An arginine at the end of a helix offers its long, positively charged side chain in the middle of this site, with aromatic and aliphatic residues nearby. It belongs to the target, a DUF5619 domain-containing protein from Archaeoglobi, and the binder is an antibody Fv.

Target sequence: MEELIIEKEVEFEEAERIARKMANEKGSAIFLAYHDPKTGLKYPNVDCCGERTWELYAKTRGGNFRVKIGVIEFIFRID

Starting binder: VH: EVQLQQSGAELVRPGALVKLSCKASGFTSTEDVVHWVKQRPEQGLELIGWINLEEGLIIYDPKFQDKASITADTSSNTAYLQLSSLTSEDTAVYYCARHDGDFPLYWGQGTTLTVSS VL: DIKMTQSPSSMSASLGESVTITCKASRDIHNQLSWYQQKPWKSPKTLIYYTNRLADGVPSRFSGSGSGQDYSLTISSLESDDTATYYCLQFFDPYLTFGSGTKLELK

Folding the sequences together gives this model.
């Protein structure tokens, strides 16, 4: 999976904005998942299938582009 | 042509177990997700759960966690829905739907299950 | 769980008119919404996916729009064959949820 790392310490809302901008510059971006390990915030939040289910879900949906803003991770599908 | 063929109608008694099938043909992708959807006449469409045939991830809607078991046989391109401890609330049409991982795109014809005492 | 509020629950319209059906999600679903047509005793048929992408074989008089939490399906130049129940579906969350449906009848 292609990965873009931006070493920036920002709040989630700003991190999301930056990640979406970067993904949209790559192409037609579809937002799939995020994880903030600092707070435990993640989407999708599914309890049945382990702590990395958000990542497995994104892979199932064809996730191919990861943006890491500081420690906060976002996965997109770029079409 | 993509086609989904579901097993035939079932008439069963309360407390029984049933296994429904959904066979796919015409798919060329290995990124396959099969969704199972329930429709009661008065309640619209409800997700039961789905399975990723390639990665093995299975997700059940919590309402069906103790009711449904989803499996698949990738060699025959067939997904299965097993329903246990049947009651009158399980009387419905059950659809399978398939796509490459996003949303139901190609729908089977549905299987009518009637649970009657 | 993402709740989908679909309206209206039913409507009547005349041949050649345009109608709009709406779905509101309880949270941002990032344009990950599809629309389905279901005729009595038939399986659902996919009309639109990713908010505004037309499925193969679907006439262009069907169109979708929206973003965030608010989405709509527009059917222009209504034909008698459009008598059906229409459902939205969000697929952003692994627990896919449908709207309650809109029954469309042609006068």
């Amino acid at each position: 999976m292609e990965e873009l790392i931006i070493e920036k310490e920002v709040e989630f809302e700003e991190a999301e904005r930056i990640a979406r901008k970067m993904a949209n510059e790559k192409g037609s971006a579809i937002f799939l998942a995020y994880h903030d390990p600092k707070t435990g915030l993640k989407y999708p939040n599914v309890d049945c299938c382990g702590e990395r289910t958000w990542e497995l879900y994104a892979k199932t949906r064809g996730g191919n582009f990861r943006v890491k803003i500081g420690v906060i991770e976002f996965i997109f599908r770029i079409d | 042509e993509v086609q989904l063929q579901q097993s035939g109608a079932e008439l069963v008694r309360p407390g029984a177990l049933v296994k429904l099938s959904c066979k796919a043909s015409g798919f060329t992708s290995t990124e396959d997700v099969v969704h199972w959807v329930k429709q009661r006449p008065e309640q619209g469409l409800e997700l039961i759960g789905w399975i990723n045939l390639e990665e093995g991830l299975i997700i059940y809607d919590p309402k069906f966690q103790d009711k449904a078991s989803i499996t698949a046989d990738t060699s025959s391109n067939t997904a299965y829905l097993q329903l246990s401890s049947l009651t009158s609330e399980d009387t419905a049409v059950y659809y399978c739907a398939r796509h490459d991982g996003d949303f139901p795109l190609y729908w089977g014809q549905g299987t009518t299950l009637t649970v009657s005492s | 769980d993402i709740k989908m509020t679909q309206s209206p629950s039913s409507m009547s319209a005349s041949l050649g008119e345009s109608v709009t059906i709406t779905c509101k999600a309880s949270r941002d679903i990032h344009n990950q919404l599809s629309w389905y047509q279901q005729k009595p005793w038939k399986s659902p048929k996919t009309l639109i996916y990713y908010t505004n992408r037309l499925a193969d074989g679907v006439p262009s008089r069907f169109s979708g729009s929206g973003s965030g939490q608010d989405y709509s399906l527009t059917i222009s130049s209504l034909e008698s064959d459009d008598t059906a129940t229409y459902y939205c579906l969000q697929f952003f969350d692994p627990y896919l949820t449908f709207g309650s449906g809109t029954k469309l009848e042609l006068k």

The prefixes H: and L: mark the binder's heavy and light chains, each numbered sequentially, and target residues have no prefix. Every structure and outcome here is a computational prediction, with nothing measured.

## Design 1: CDR-H2 and CDR-L3

Q: At the start, H:N52 hydrogen-bonds to T60, H:L53 has no steady partner and L:Y95 rests on V46. If H:N52->S, H:L53->P and L:Y95->P were the only differences, would predicted binding stay the same?

A: No, it would fall sharply, and no reliable pose emerges. Proline restricts the backbone, so either loop may be distorted, but no single swap can be blamed.

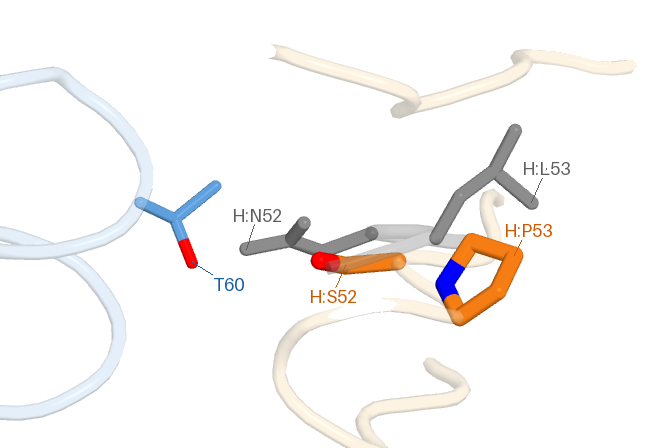
Swaps H:N52->S and H:L53->P near T60, laid onto the earlier pose, with old side chains gray, new ones orange and target residues blue. Here and below, any dashes link polar atoms that lie close in one sampled model; the text counts only contacts that most of the models share.

## Design 2: two light-chain tyrosines

Q: Tyrosine L:Y50 lies against I30 and R77 and hydrogen-bonds to R61 and R77, while L:Y95 touches V46. With L:Y50->F and L:Y95->L, would predicted binding suffer?

A: No, it would hold about steady. L:F50 keeps only I30, and L:L95 lets go of V46, so the lost contacts seem dispensable here. The starting binder stays.

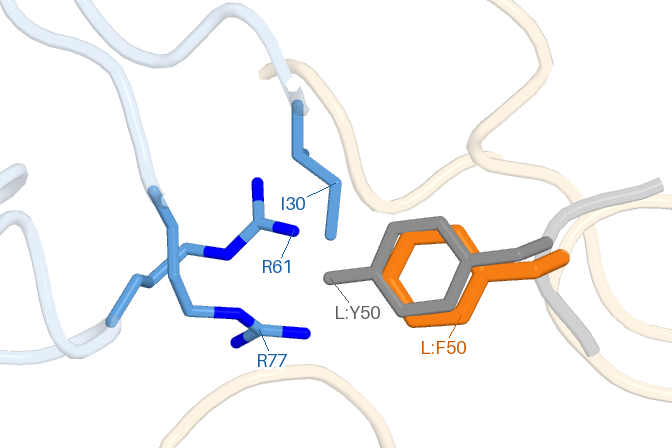
Swap L:Y50->F beside I30, R61 and R77.

## Design 3: CDR-H1 and CDR-H2

Q: Residue H:V34 has no regular target contact, and H:N52 bonds to T60. Should a design with H:V34->M and H:N52->I bind worse than the best design so far?

A: Yes, it is predicted to be worse. H:I52 touches T60 but cannot hydrogen-bond through its side chain, and H:M34 finds no partner. H:W50 loses T60, while H:D102 and L:Q32 lose their bonds to R61. The branched isoleucine may shift the fit.

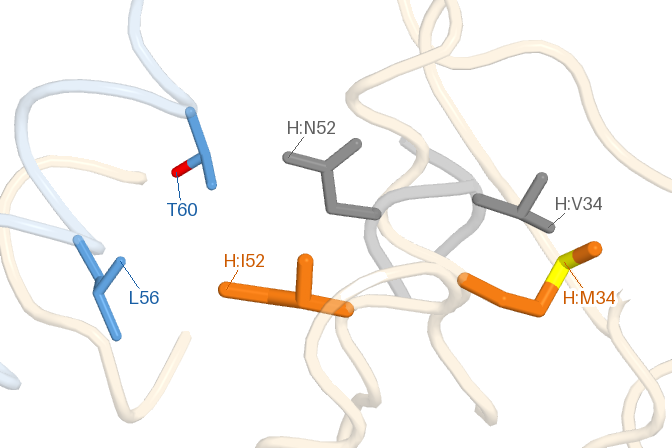
Swaps H:N52->I and H:V34->M, with L56 and T60.

## Design 4: an aromatic in CDR-L3

Q: The ring of L:F92 meets F31 and Y43, and its backbone bonds to Y57. Does L:F92->I hurt predicted binding?

A: No, it helps, and this becomes the best design so far. L:I92 makes backbone hydrogen bonds to both Y43 and Y57. Its ring contacts are gone, however, and L:H30 and L:Q32 also lose contacts, so the gain is not clearly explained.

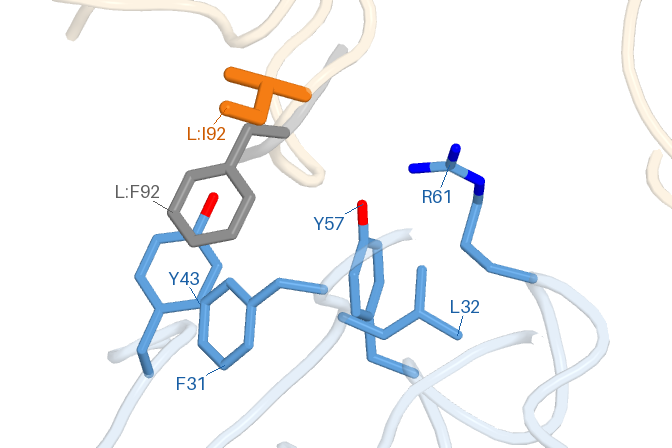
Swap L:F92->I among F31, Y43 and Y57.

## Design 5: CDR-H2 and CDR-H3

Q: Aspartate H:D102 forms salt bridges with R61 and R77, and H:N52 bonds to T60. If H:N52->Y and H:D102->G were the only changes, would modelled binding be unchanged?

A: No, it would drop a long way. H:Y52 touches T60 and H:G102 bonds to its backbone, but both salt bridges vanish. Lost charge pairing and extra bulk at H:52 are both plausible causes.

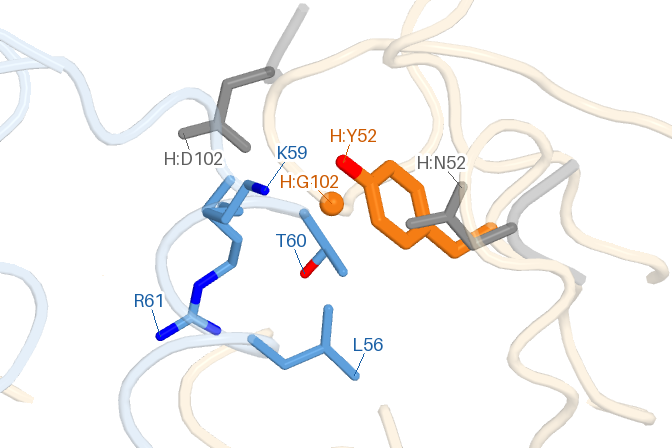
Swaps H:D102->G and H:N52->Y near T60 and R61, with the old binder laid onto the new pose.

## Design 6: CDR-L1 and CDR-L3

Q: Histidine L:H30 now lacks a steady contact, and the L:I92 backbone bonds to Y43 and Y57. If L:H30->Y and L:I92->F were made, would predicted binding suffer?

A: No, it would improve, and both swaps carry forward. L:Y30 hydrogen-bonds to E16 and lies against E16, R20 and F31, while L:F92 again covers Y43. Only the tyrosine now differs from the start, so its longer reach and hydroxyl probably account for the advance.

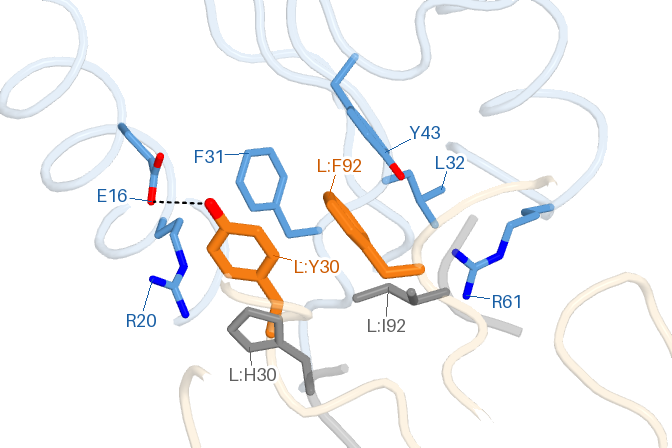
Swaps L:H30->Y and L:I92->F, with E16, R20, F31 and Y43.

## Design 7: beside T60 and R61

Q: Here H:N52 rests against T60, and the L:F91 backbone bonds to R61. Should we expect H:N52->I with L:F91->L to bind worse than the best design so far?

A: Yes, the prediction is far worse. H:I52 adds L56 and L:L91 adds a backbone bond to Y57, but the salt bridge from H:D102 to R61 breaks. H:W50 also leaves T60. Both losses echo design 3, casting suspicion on the isoleucine.

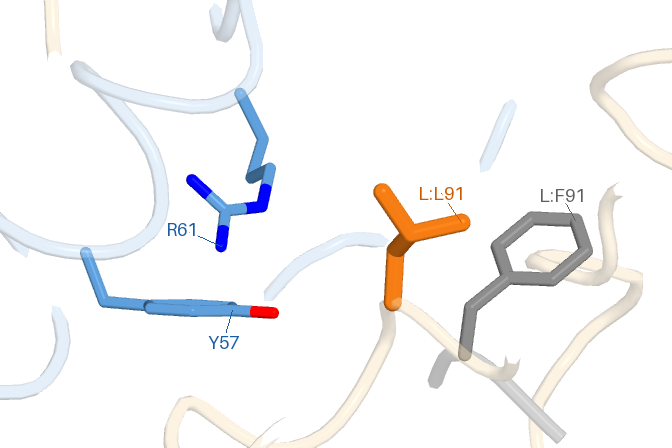
Swap L:F91->L beside Y57 and R61.

## Design 8: H:59 and L:91

Q: Isoleucine H:I59 grazes V46 and C48, and L:F91 holds R61 through its backbone. Do H:I59->L and L:F91->W hurt computed binding?

A: Yes, they hurt. H:L59 remains marginal, and L:W91 keeps the backbone bond and reaches I30. H:D102 loses its bridge to R61 and sits near the like-charged D79, so the larger ring may disturb the charge pairing.

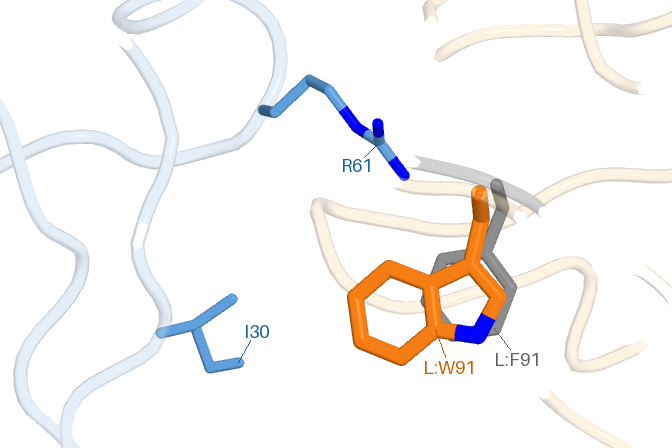
Swap L:F91->W beside I30 and R61.

## Design 9: two acidic residues

Q: Glutamate H:E55 leans on K59, and L:D93 touches Y43 and makes a backbone bond to it. If H:E55->F and L:D93->G were the only differences, would predicted binding remain the same?

A: No, it would rise, and both swaps are kept. H:F55 spreads across L56, K59 and T60, and L:G93 takes over the backbone bond to Y57 from L:F92. The ring probably buries more of the helix while glycine lets its loop settle, though their shares are unknown.

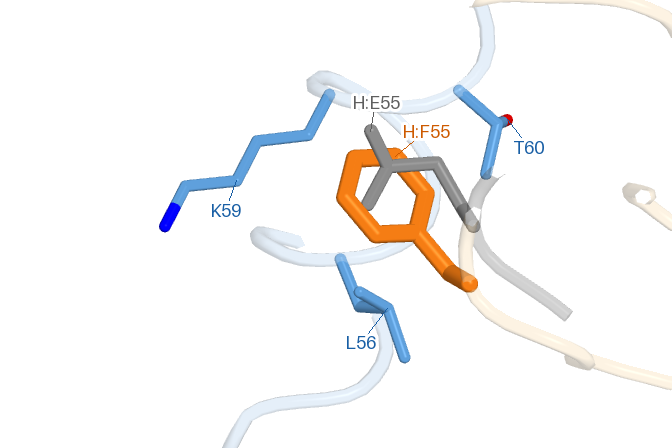
Swap H:E55->F against L56, K59 and T60.

## Design 10: a hydroxyl at L:91

Q: The backbone of L:F91 still bonds to R61. If L:F91->Y were made, would modelled binding suffer?

A: No, it would stay about level, and phenylalanine remains. The backbone bond persists and the hydroxyl finds no target partner. L:Q32 gains I30 and L:Y50 trades R61 for the A29 backbone, perhaps offsetting the lost bridge from H:D102 to R77.

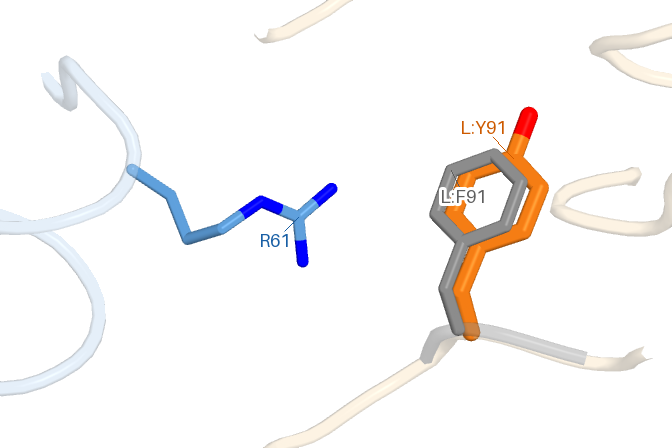
Swap L:F91->Y beside R61.

## Design 11: along CDR-H2

Q: In this loop H:N52 touches T60, while H:L53 and H:I58 make no steady contact. Should H:N52->S, H:L53->P and H:I58->T together bind worse than the best design so far?

A: No, they are predicted to bind better, and all three carry forward. H:S52 keeps T60, H:P53 stays off the target, H:T58 brushes C48 and C49, and H:L57 gains C49. A better loop shape is plausible. Two of these swaps were in design 1, which points to L:Y95->P as the trouble there, although the background differs.

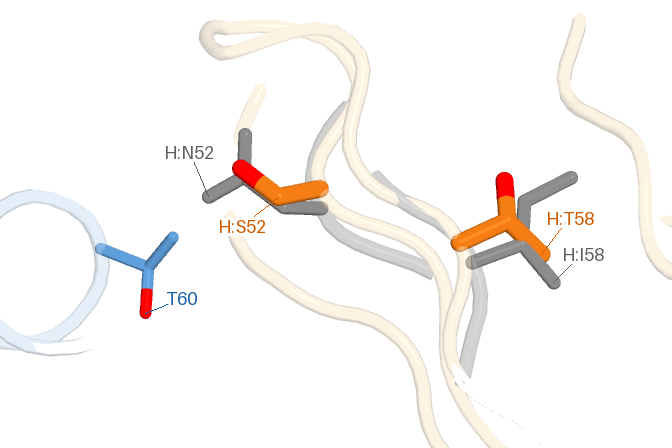
Swaps H:N52->S and H:I58->T, with T60.

## Design 12: within CDR-L1

Q: Tyrosine L:Y30 engages E16, R20 and F31, and L:Q32 hydrogen-bonds to R61 and the F31 backbone. Do L:Y30->R and L:Q32->M hurt predicted binding?

A: Yes, badly, and the complex cannot be modelled with confidence. Methionine cannot replace glutamine's hydrogen bonds, and arginine might be repelled by R20.

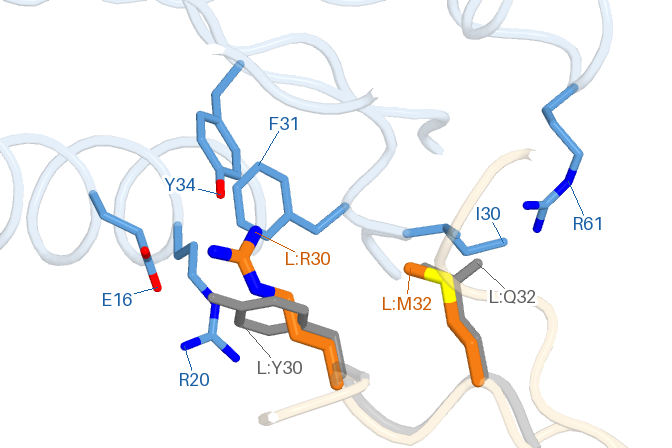
Swaps L:Y30->R and L:Q32->M, laid onto the earlier pose near E16, R20, F31 and R61.

## Design 13: across the light chain

Q: Arginine L:R27 bonds to Y34, L:Q32 bonds to F31 and R61, and L:F92 covers L32 and Y43. With only L:R27->W, L:Q32->T and L:F92->V changed, would computed binding stay the same?

A: No, it would fall steeply. L:W27 and L:T32 find no steady partners, L:V92 keeps only Y43, and L:Y30 moves off E16 and R20. Threonine is probably too short to do glutamine's job, though any of the swaps could contribute.

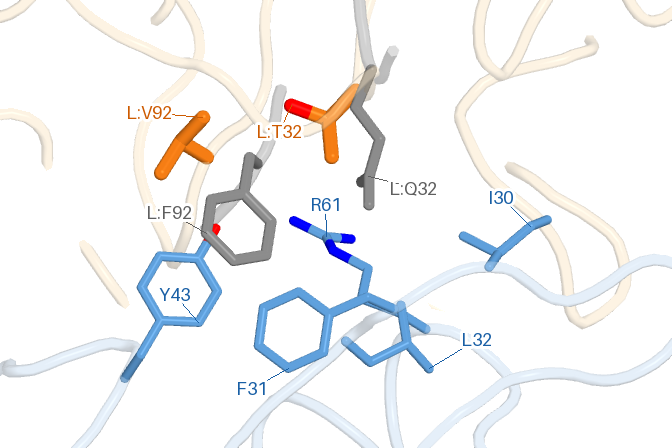
Swaps L:F92->V and L:Q32->T, with F31, L32, Y43 and R61.

## Design 14: near the cysteines

Q: Both H:T58 and H:I59 skim C48 and C49, and H:I59 also brushes V46. If H:T58->W and H:I59->L were made, would predicted binding suffer?

A: Yes, greatly. H:W58 presses on both cysteines and H:L59 only grazes V46, while H:W50 loses T60, H:F55 loses L56 and L:Q32 loses R61. The bulky ring may lever the binder out of position.

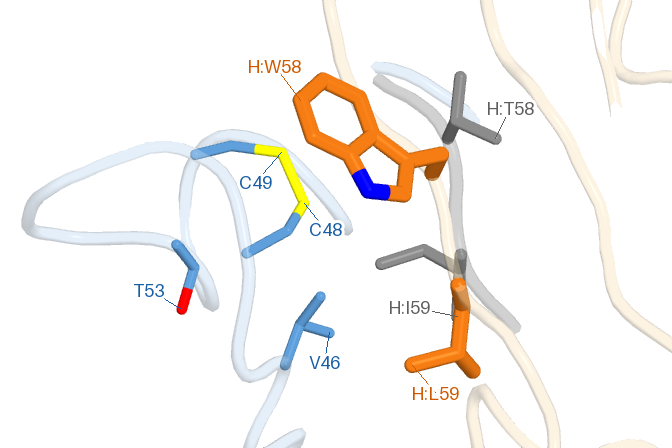
Swaps H:T58->W and H:I59->L near V46, C48 and C49.

## Design 15: facing the helix

Q: Phenylalanine H:F55 covers L56, K59 and T60, H:L57 touches C49 and L56, and the L:F91 backbone bonds to R61. Should H:F55->S, H:L57->I and L:F91->L bind worse than the best design so far?

A: Yes, far worse in the prediction, with no dependable pose. Losing hydrophobic cover on the helix is a likely cause, but leucine at L:91 was also part of design 7's decline.

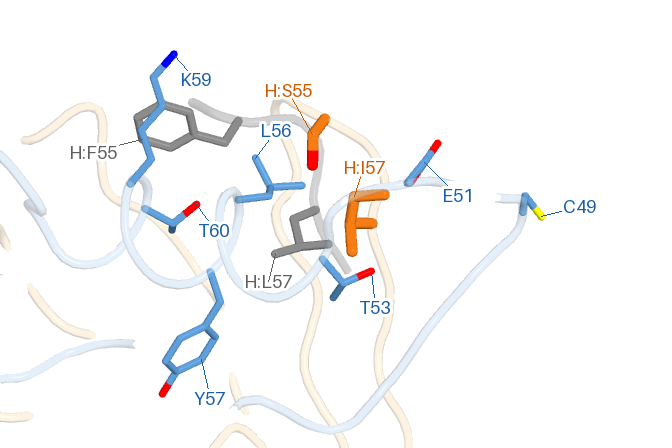
Swaps H:L57->I and H:F55->S, with C49, L56, K59 and T60.

## Design 16: H:55 and CDR-L3

Q: While H:F55 lies on the helix, L:P94 meets P44 and Y57, and L:Y95 meets V46. Do H:F55->Y, L:P94->K and L:Y95->N hurt modelled binding?

A: Yes, by a wide margin. H:Y55 keeps the same partners, but L:K94 loses P44 and L:N95 loses V46. Giving up V46 was tolerated in design 2, so replacing the rigid, nonpolar proline with lysine is the likelier cause.

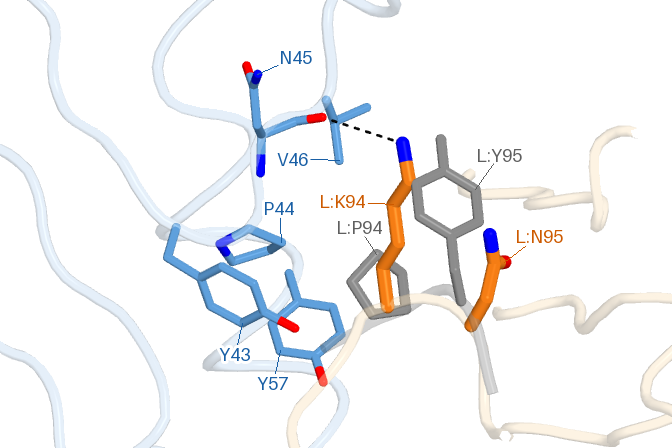
Swaps L:P94->K and L:Y95->N near P44, V46 and Y57.

## Design 17: two heavy-chain positions

Q: Leucine H:L57 sits against C49 and L56, and H:D102 pairs with R61 and R77. If H:L57->T and H:D102->S were the only differences, would predicted binding hold?

A: No, it would drop sharply. H:T57 scarcely reaches its partners and H:S102 only brushes R77. L:Q32 and L:Y50 also release R61. Lost charge and thinner packing probably both matter.

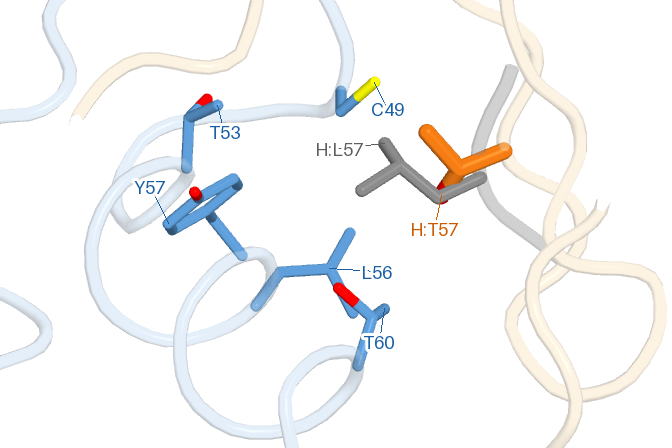
Swap H:L57->T near C49 and L56.

## Design 18: the CDR-L3 glycine

Q: The backbone of L:G93 hydrogen-bonds to Y57. If L:G93->S were made, would computed binding suffer?

A: Yes, heavily. L:S93 only skims Y43 and Y57, and the Y57 bond returns to L:F92, which loses its bond to Y43. L:R27 also loses Y34. This loop arrangement seems to need glycine's flexibility or small size, although earlier designs accommodate aspartate.

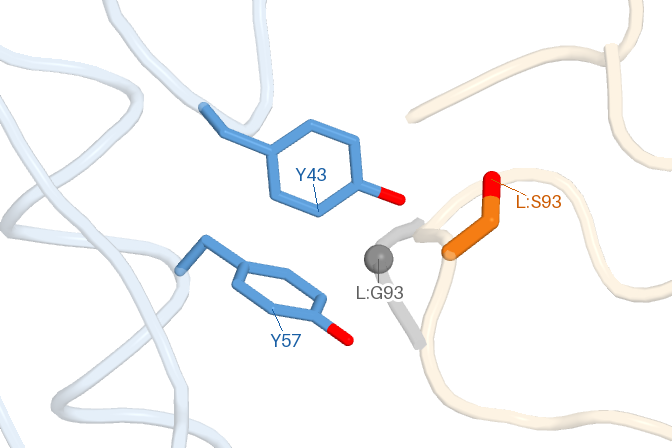
Swap L:G93->S beside Y43 and Y57.

## What the target wants

Design 11 is the best overall, with a confidently modelled interface and far better predicted binding than the start. It carries H:N52->S, H:L53->P, H:E55->F, H:I58->T, L:H30->Y and L:D93->G.

Final sequence: VH: EVQLQQSGAELVRPGALVKLSCKASGFTSTEDVVHWVKQRPEQGLELIGWISPEFGLTIYDPKFQDKASITADTSSNTAYLQLSSLTSEDTAVYYCARHDGDFPLYWGQGTTLTVSS VL: DIKMTQSPSSMSASLGESVTITCKASRDIYNQLSWYQQKPWKSPKTLIYYTNRLADGVPSRFSGSGSGQDYSLTISSLESDDTATYYCLQFFGPYLTFGSGTKLELK

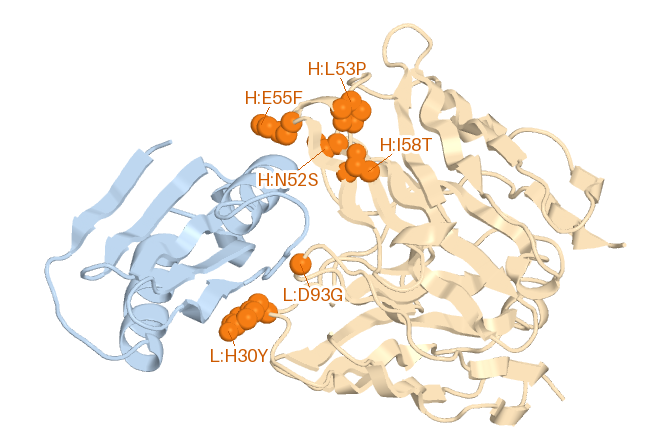
The final complex, with the target pale blue, the binder pale orange and side chains that differ from the start as orange spheres.

Around R61, the predictions favor an acid at H:102 that also pairs with R77, glutamine at L:32, and phenylalanine or tyrosine at L:91. Along the helix from L56 to T60, they favor hydrophobic cover from H:W50, H:F55 and H:L57, with small residues at H:52 and H:58. On the light-chain side, they favor L:Y30 across E16, R20 and F31, a hydrophobic L:92 by Y43, glycine at L:93 and proline at L:94. The L:Y50 hydroxyl and L:Y95 ring appear less important.

The predictions argue against bulk at H:52 or H:58, neutralizing H:D102, replacing L:Q32 and putting proline at L:95, though these lessons come from combined swaps. The clearest warning from a single swap is against serine in place of L:G93.